The target was an HMA domain-containing protein from Pseudomonadota.

Target sequence: MIELVLKDMTCGHCEKRVEQAVKQADPAARLTFDLPKHIVRIETALSLSDVIAILTEAGYPPSA

Starting antibody Fv, with heavy and light chains each numbered sequentially: VH: QVQLVQSGAEVKKPGASVKVSCKAFGYTFTDYEMHWVRQAPGQGLEWVGWIFPKLWLTNYAQKFQGRVTMTRDTSISTAYMELSRLRSDDTAVYYCARLVTPSGSDFHEDYWGQGTMVTVSS VL: DIQMTQSPSSVSASVGDRVTIACRASQSVYKYLNWYQQRPGKAPQLLIYAADKLDSGVPSRFSGSGSGTDFTLTINSLQPEDFATYYCQQTFSASGTFGGGTKLEIK

Folding the sequences together gives this model.
Amino acid sequence: MIELVLKDMTCGHCEKRVEQAVKQADPAARLTFDLPKHIVRIETALSLSDVIAILTEAGYPPSA
Amino acid sequence: QVQLVQSGAEVKKPGASVKVSCKAFGYTFTDYEMHWVRQAPGQGLEWVGWIFPKLWLTNYAQKFQGRVTMTRDTSISTAYMELSRLRSDDTAVYYCARLVTPSGSDFHEDYWGQGTMVTVSS
Amino acid sequence: DIQMTQSPSSVSASVGDRVTIACRASQSVYKYLNWYQQRPGKAPQLLIYAADKLDSGVPSRFSGSGSGTDFTLTINSLQPEDFATYYCQQTFSASGTFGGGTKLEIK
């Protein structure tokens, strides 16, 4: 379970782009969101570094 | 300056497909979603979908699922919308647009193409 | 998809009047709502984003208000160039749906 803060993820539109970016790389991934806290939780076979790179390319770089 | 230039008008028969192009100038094409919006004669605006060119991510309105495909060629900063199995009620002006979306960008301006008339007649 | 309902569908008004246009969402879109102006024969143009923020170069006689499901565009002291059709659009969900439009006509 990977948990990341995505400060730029503020709405359902943002969630869709995040979800599609991760699922493009791992179709079996499962994502849940906490929009008020800007948190995404990802069950995936991808490494943390791969997830960070994917989200950064999608325009949602995770917070340090 | 930002400009979106679309392909010319199309006349099609029912059952055919149409592919409209939209070439972007004046900004980094891959960094922003491109939206497609249509307007039937005398009618309101209808959102068709968006493409995020960097990763080729797409989202379509439910009404167009299975009939619309959005693609792009990042080497020429061009987005495409293909609509298949055309019907007479697909007759509309089709716009590409870079819309203001909820993101961390400070760009708060929209840009629209000139529109492409697609006429579907039997 | 989130449904957007605009009212009225048309309104007649005179130069100098104040006009209000309503937009209602089928579920909360928070403040993720844009307003557009479309003049005849032209592409739409953004007026207001995030419910109440004026786009660059938009005259201050335009204002937006609301959050959640109920939104209003107000035009104070109508000018001749304001006679156009106005659309709301929700930008909260992945499907950026538009309202049906409100045509503003000169009385």
């Amino acid at each position: 379970m990977i948990e990341l803060v995505l400060k730029d993820m503020t709405c359902g539109h943002c969630e869709k782009r995040v979800e599609q970016a991760v699922k493009q790389a791992d179709p079996a991934a499962r994502l849940t969101f906490d929009l008020p806290k800007h948190i995404v939780r990802i069950e995936t076979a991808l490494s943390l570094s791969d997830v960070i790179a994917i989200l950064t390319e999608a325009g949602y770089p995770p917070s340090a | 300056q930002v400009q979106l230039v679309q392909s010319g008008a199309e006349v099609k028969k029912p059952g055919a497909s149409v592919k409209v192009s939209c070439k972007a100038f004046g900004y980094t094409f891959t960094d922003y979603e491109m939206h497609w919006v249509r307007q039937a004669p005398g009618q309101g605006l209808e959102w068709v979908g968006w493409i995020f060119p960097k990763l080729w991510l797409t989202n379509y309105a439910q009404k167009f699922q299975g009939r619309v495909t959005m693609t792009r060629d990042t080497s020429i900063s061009t987005a495409y919308m293909e609509l298949s199995r055309l019907r007479s009620d697909d007759t509309a002006v089709y716009y590409c647009a870079r819309l203001v979306t909820p993101s961390g960008s400070d760009f708060h301006e929209d840009y629209w193409g000139q529109g492409t008339m697609v006429t579907v007649s039997s | 998809d989130i449904q957007m309902t605009q009212s009225p569908s048309s309104v007649s008004a005179s130069v100098g009047d104040r006009v209000t246009i309503a937009c209602r969402a089928s579920q909360s879109v928070y403040k993720y709502l844009n307003w557009y102006q479309q003049r005849p024969g032209k592409a739409p143009q953004l007026l207001i984003y995030a419910a109440d923020k004026l786009d660059s170069g938009v005259p201050s006689r335009f204002s937006g208000s609301g959050s959640g499901t109920d939104f209003t565009l107000t035009i104070n002291s109508l000018q001749p160039e304001d006679f156009a059709t106005y659309y709301c659009q929700q930008t909260f969900s992945a499907s950026g749906t538009f309202g049906g439009g409100t045509k503003l006509e000169i009385k």

All structures and binding outcomes here were computed, and none was tested by experiment.

## Trial 1: Heavy W50

Changing heavy W to N at position 50 was predicted to compromise binding severely. The tryptophan had rested against target H13, K16 and R17, and without it the antibody could not be placed with confidence. Asparagine was probably too small and polar to replace that broad ring.

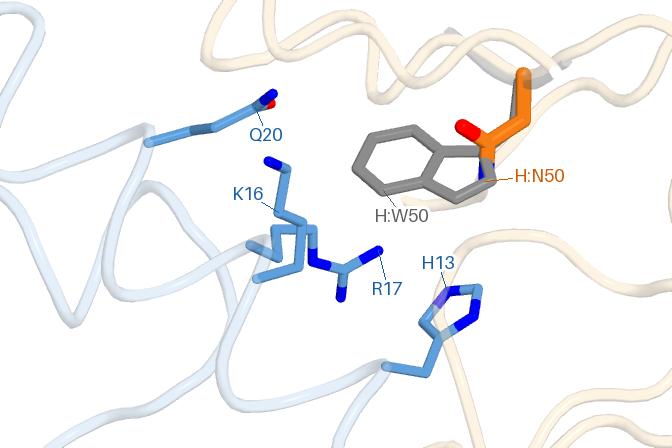
Heavy W to N at position 50, overlaid on the earlier pose, with the old side chain gray, the new one orange, and target H13, K16, R17 and Q20 blue. Dashes in these pictures mark polar contacts in a single prediction; a bond that most other predictions lack is treated as absent in the text.

## Trial 2: Light S93

With light S to G at position 93, the predicted hold on the target was far looser than the starting design's. Serine had only grazed target G12 and H13, so its contacts hardly explained why the variant had no reliable pose. Glycine may have made the loop too flexible.

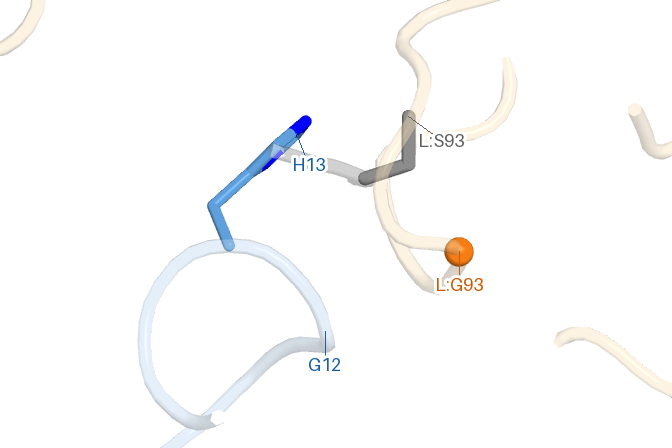
Light S to G at position 93, beside target G12 and H13.

## Trial 3: Heavy T101

After heavy T to I at position 101, the modeled interface was more stable. Threonine had scarcely reached target H13, whereas isoleucine settled against it, probably covering more of the histidine ring with its larger, nonpolar side chain. This variant became the working design.

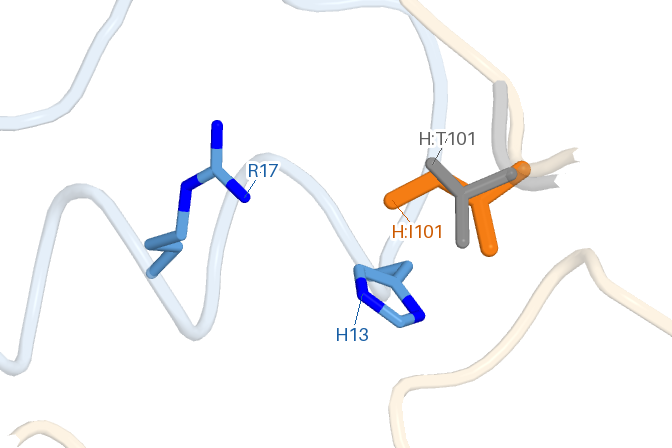
Heavy T to I at position 101, with target H13 and R17.

## Trial 4: Heavy L55

Following heavy L to Y at position 55, predicted binding was sharply reduced. Leucine had nestled against target E57 and A58 while its backbone hydrogen-bonded to target Q24. No convincing pose emerged with tyrosine, whose long, rigid side chain may have fitted poorly against these helices.

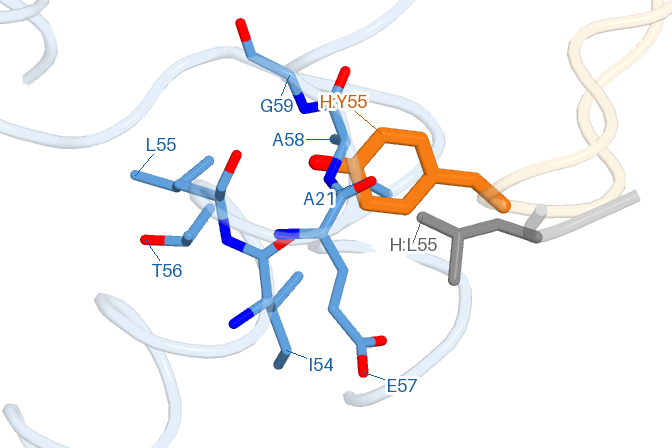
Heavy L to Y at position 55, overlaid on the earlier pose near target A21, I54, E57 and A58.

## Trial 5: Heavy E33

Against the working design, heavy E to Y at position 33 likely lost on binding by a wide margin. Glutamate had formed a hydrogen bond to target H13 and a salt bridge to target R17, lying against both. Tyrosine removed the negative charge and added bulk, either of which could explain why the complex no longer modeled confidently.

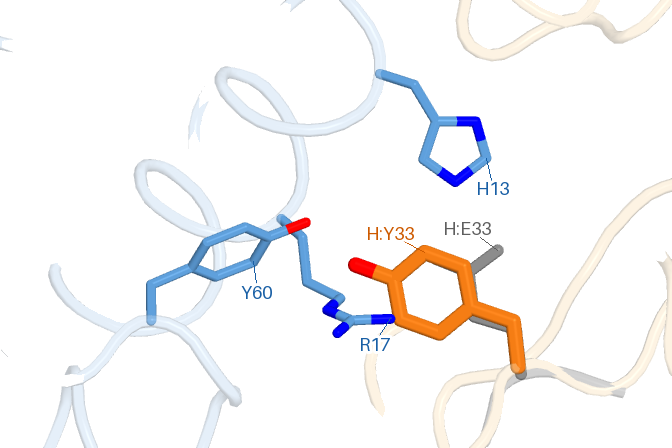
Heavy E to Y at position 33, overlaid on the earlier pose with target H13, R17 and Y60.

## Trial 6: Heavy L55 and G104

Two heavy substitutions, L to I at position 55 and G to N at position 104, were together likely very detrimental to binding. The leucine had touched target E57 and A58, the glycine had just brushed target D8, and the variant gave no dependable pose. Isoleucine branches closer to the backbone than leucine, and asparagine needs more room than glycine, but neither could be blamed alone.

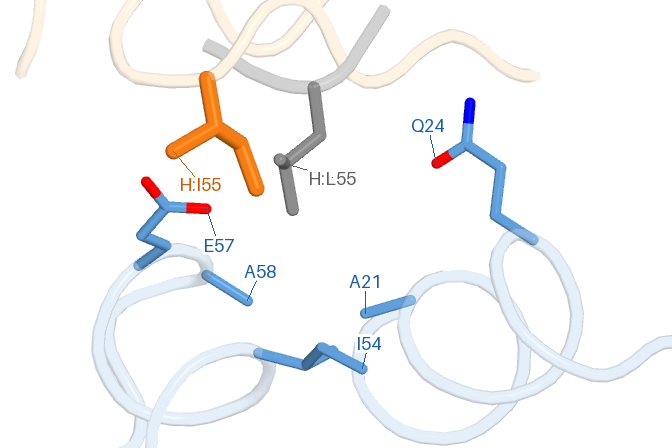
Heavy L to I at position 55, among target A21, Q24, I54, E57 and A58.

## Trial 7: Heavy L55

Substituting heavy L to R at position 55 was expected to impair binding badly. Leucine's fit against target E57 and A58 gave way to an uncertain placement of the whole antibody. Although target E57 offered an opposite charge, the site seemed to suit a compact, nonpolar side chain better.

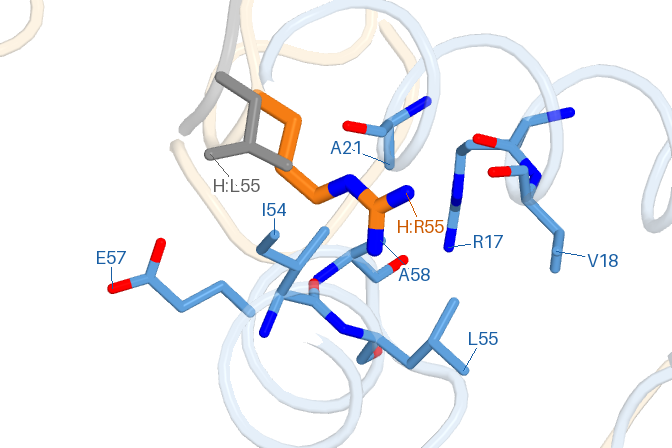
Heavy L to R at position 55, overlaid on the earlier pose near target R17, A21, I54, E57 and A58.

## Trial 8: Heavy L55

Judged against the working design, heavy L to F at position 55 gave a much looser predicted hold. Phenylalanine kept the backbone bond to target Q24 and the packing against target E57 and A58, and heavy K54 even gained a hydrogen bond to the target E57 backbone. These contacts did not explain the drop. Leucine stayed.

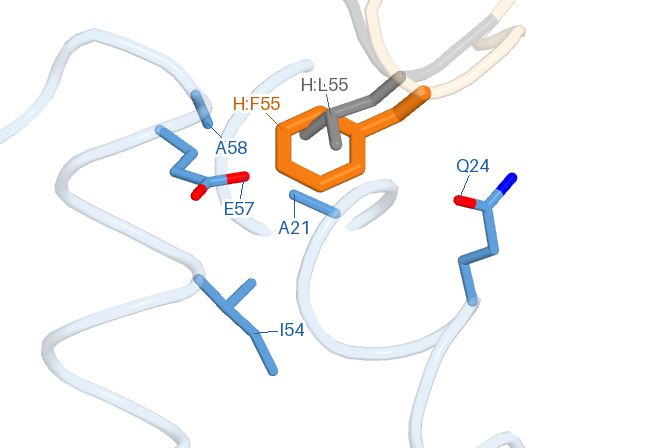
Heavy L to F at position 55, with target A21, Q24, I54, E57 and A58.

## Trial 9: Light F92 and S93

After light F to M at position 92 and light S to D at position 93, the modeled interface was about as stable as before. Methionine kept the backbone hydrogen bonds with target G12 and H13 but lost the contact with target C11, while aspartate gave up the backbone bond that serine by then made to target H13. The surviving bonds need no particular side chain, which may explain the tolerance. Neither substitution was kept.

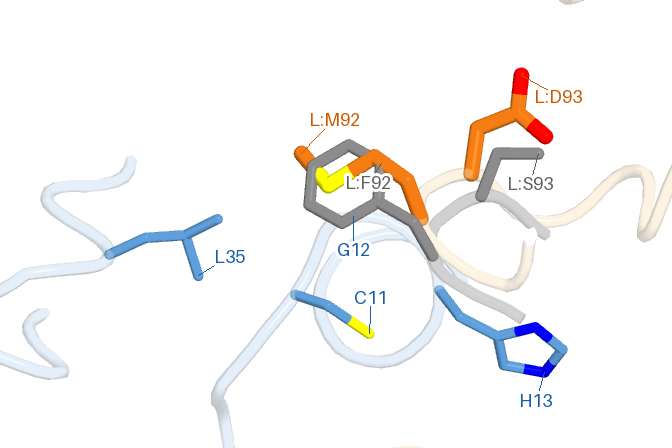
Light F to M at position 92 and S to D at position 93, beside target C11, G12, H13 and L35.

## Trial 10: Heavy K54 and light F92

Heavy K to R at position 54, paired with light F to Y at position 92, likely beat the working design on binding. Arginine lay against target E57 as lysine had, and added a hydrogen bond to its backbone. Tyrosine preserved the contacts with target C11, G12 and H13 and also reached target L35. Either could have supplied the gain, and both entered the working design.

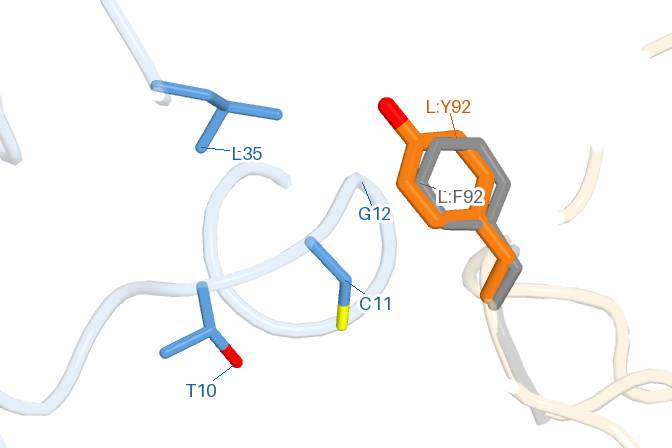
Light F to Y at position 92, with target T10, C11, G12 and L35.

## Trial 11: Heavy E33

Following heavy E to Q at position 33, computed binding fell steeply. Glutamate had engaged target H13 and R17, but glutamine yielded no trustworthy pose. Because glutamine is nearly the same size yet neutral, this result and the earlier tyrosine both pointed to a need for negative charge.

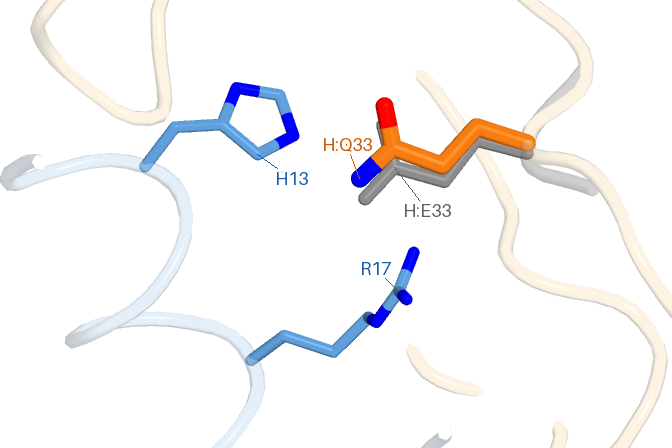
Heavy E to Q at position 33, overlaid on the earlier pose beside target H13 and R17.

## Trial 12: Heavy S103

Heavy S to K at position 103 was likely beneficial for binding. Serine had only skimmed target D8 and T10. Lysine formed a salt bridge with target D8, hydrogen-bonded to the target G59 backbone and lay along target G59 and Y60. Heavy P102 also gained a backbone bond to target T10. Together these apparently outweighed the nearby positive charge of target R17 and the loss of light S93's bond to target H13. The lysine was carried forward.

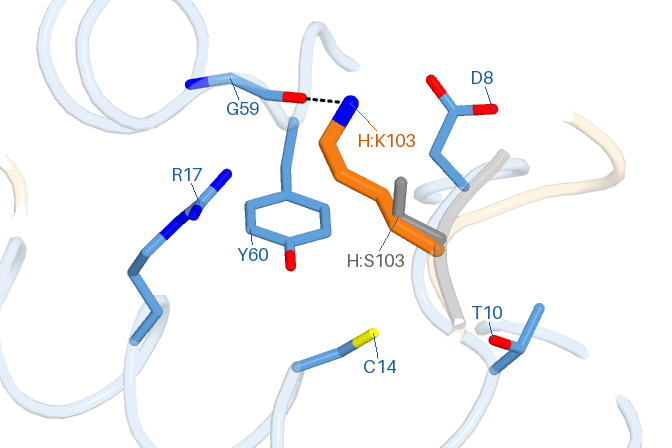
Heavy S to K at position 103, among target D8, T10, R17, G59 and Y60.

## Trial 13: Heavy F52

Changing heavy F to L at position 52 was predicted to weaken binding greatly. Leucine still touched target R17 and A58, though heavy R54 lost its bond to the target E57 backbone. A flat aromatic ring can pair favorably with arginine, which leucine may have been unable to reproduce.

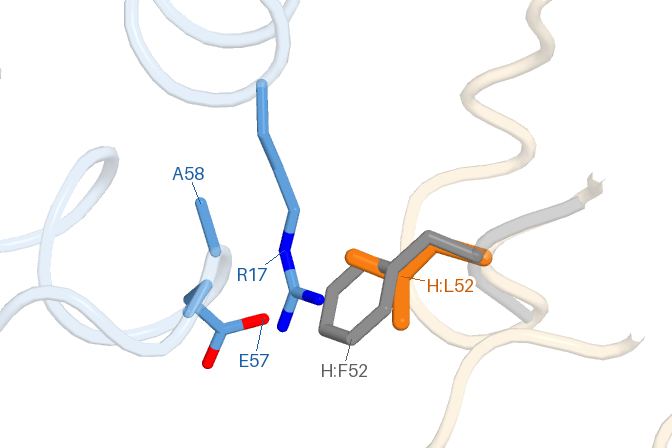
Heavy F to L at position 52, with target R17, E57 and A58.

## Trial 14: Heavy F52

With heavy F to D at position 52, the predicted grip was far looser than the working design's. Aspartate made a salt bridge to target R17, and heavy L57 picked up target Q24. However, the contact with target A58 vanished, as did heavy P102's bond to target T10 and heavy K103's salt bridge to target D8. A new charge pair seemed a poor trade for the ring, so phenylalanine remained.

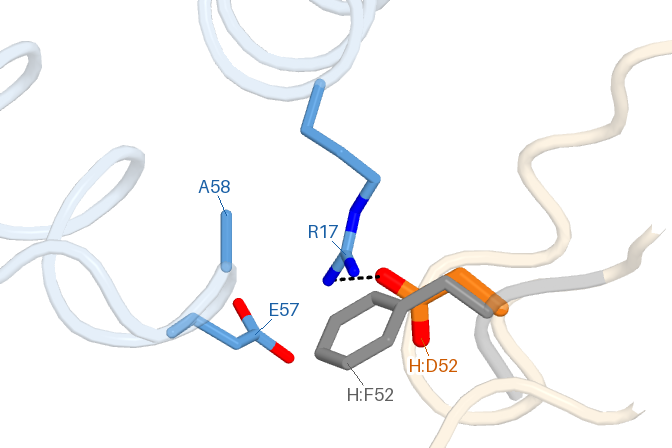
Heavy F to D at position 52, with target R17, E57 and A58.

## Trial 15: Heavy G104

After heavy G to P at position 104, the computed interface was more stable. Proline exchanged glycine's backbone bond with target D8 for packing against target D8 and T10. Heavy K103 now leaned on that same aspartate and heavy S105 hydrogen-bonded to it, while light Y32 lost a bond to the target T10 backbone. Proline may have stiffened the loop in a favorable shape, and it joined the working design.

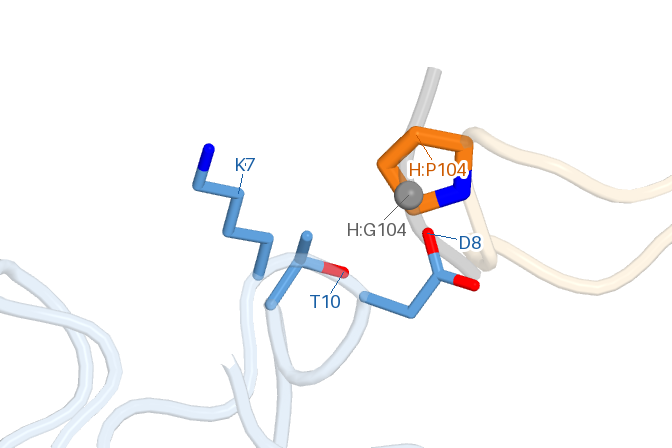
Heavy G to P at position 104, beside target K7, D8 and T10.

## The final design

The best design of the series carried heavy K to R at position 54, T to I at position 101, S to K at position 103 and G to P at position 104, plus light F to Y at position 92. Its predicted binding was far better than the starting design's, and its interface was modeled with confidence.

Final sequence: VH: QVQLVQSGAEVKKPGASVKVSCKAFGYTFTDYEMHWVRQAPGQGLEWVGWIFPRLWLTNYAQKFQGRVTMTRDTSISTAYMELSRLRSDDTAVYYCARLVIPKPSDFHEDYWGQGTMVTVSS VL: DIQMTQSPSSVSASVGDRVTIACRASQSVYKYLNWYQQRPGKAPQLLIYAADKLDSGVPSRFSGSGSGTDFTLTINSLQPEDFATYYCQQTYSASGTFGGGTKLEIK

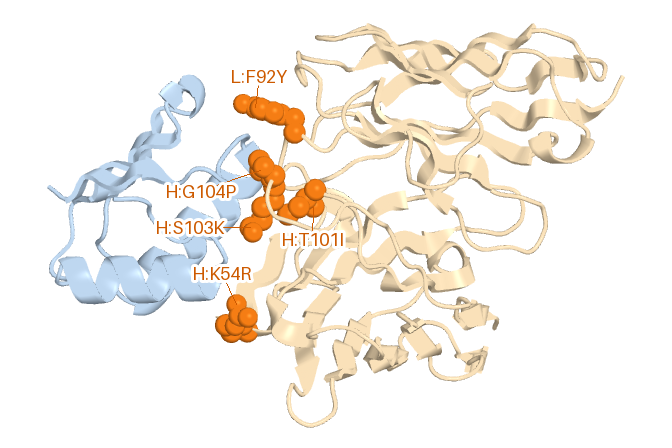
The final complex, with the target pale blue, the binder pale orange and side chains that differ from the start as orange spheres.

## What this target wants

The predictions favored surrounding target H13 and R17 with a negative charge at heavy 33, aromatic rings at heavy 50 and 52, and a nonpolar isoleucine at heavy 101. Beside target E57 and A58, they preferred leucine at heavy 55. For the target loops around D8, T10 and Y60, they favored a long, positive lysine at heavy 103 followed by proline.

Light 92 held target G12 and H13 through its backbone and appeared more tolerant. Tyrosine there was favored together with arginine at heavy 54, though their effects were never separated.

The predictions argued against neutralizing heavy 33, removing the rings at heavy 50 or 52, placing an aromatic residue or arginine at heavy 55, and putting glycine at light 93.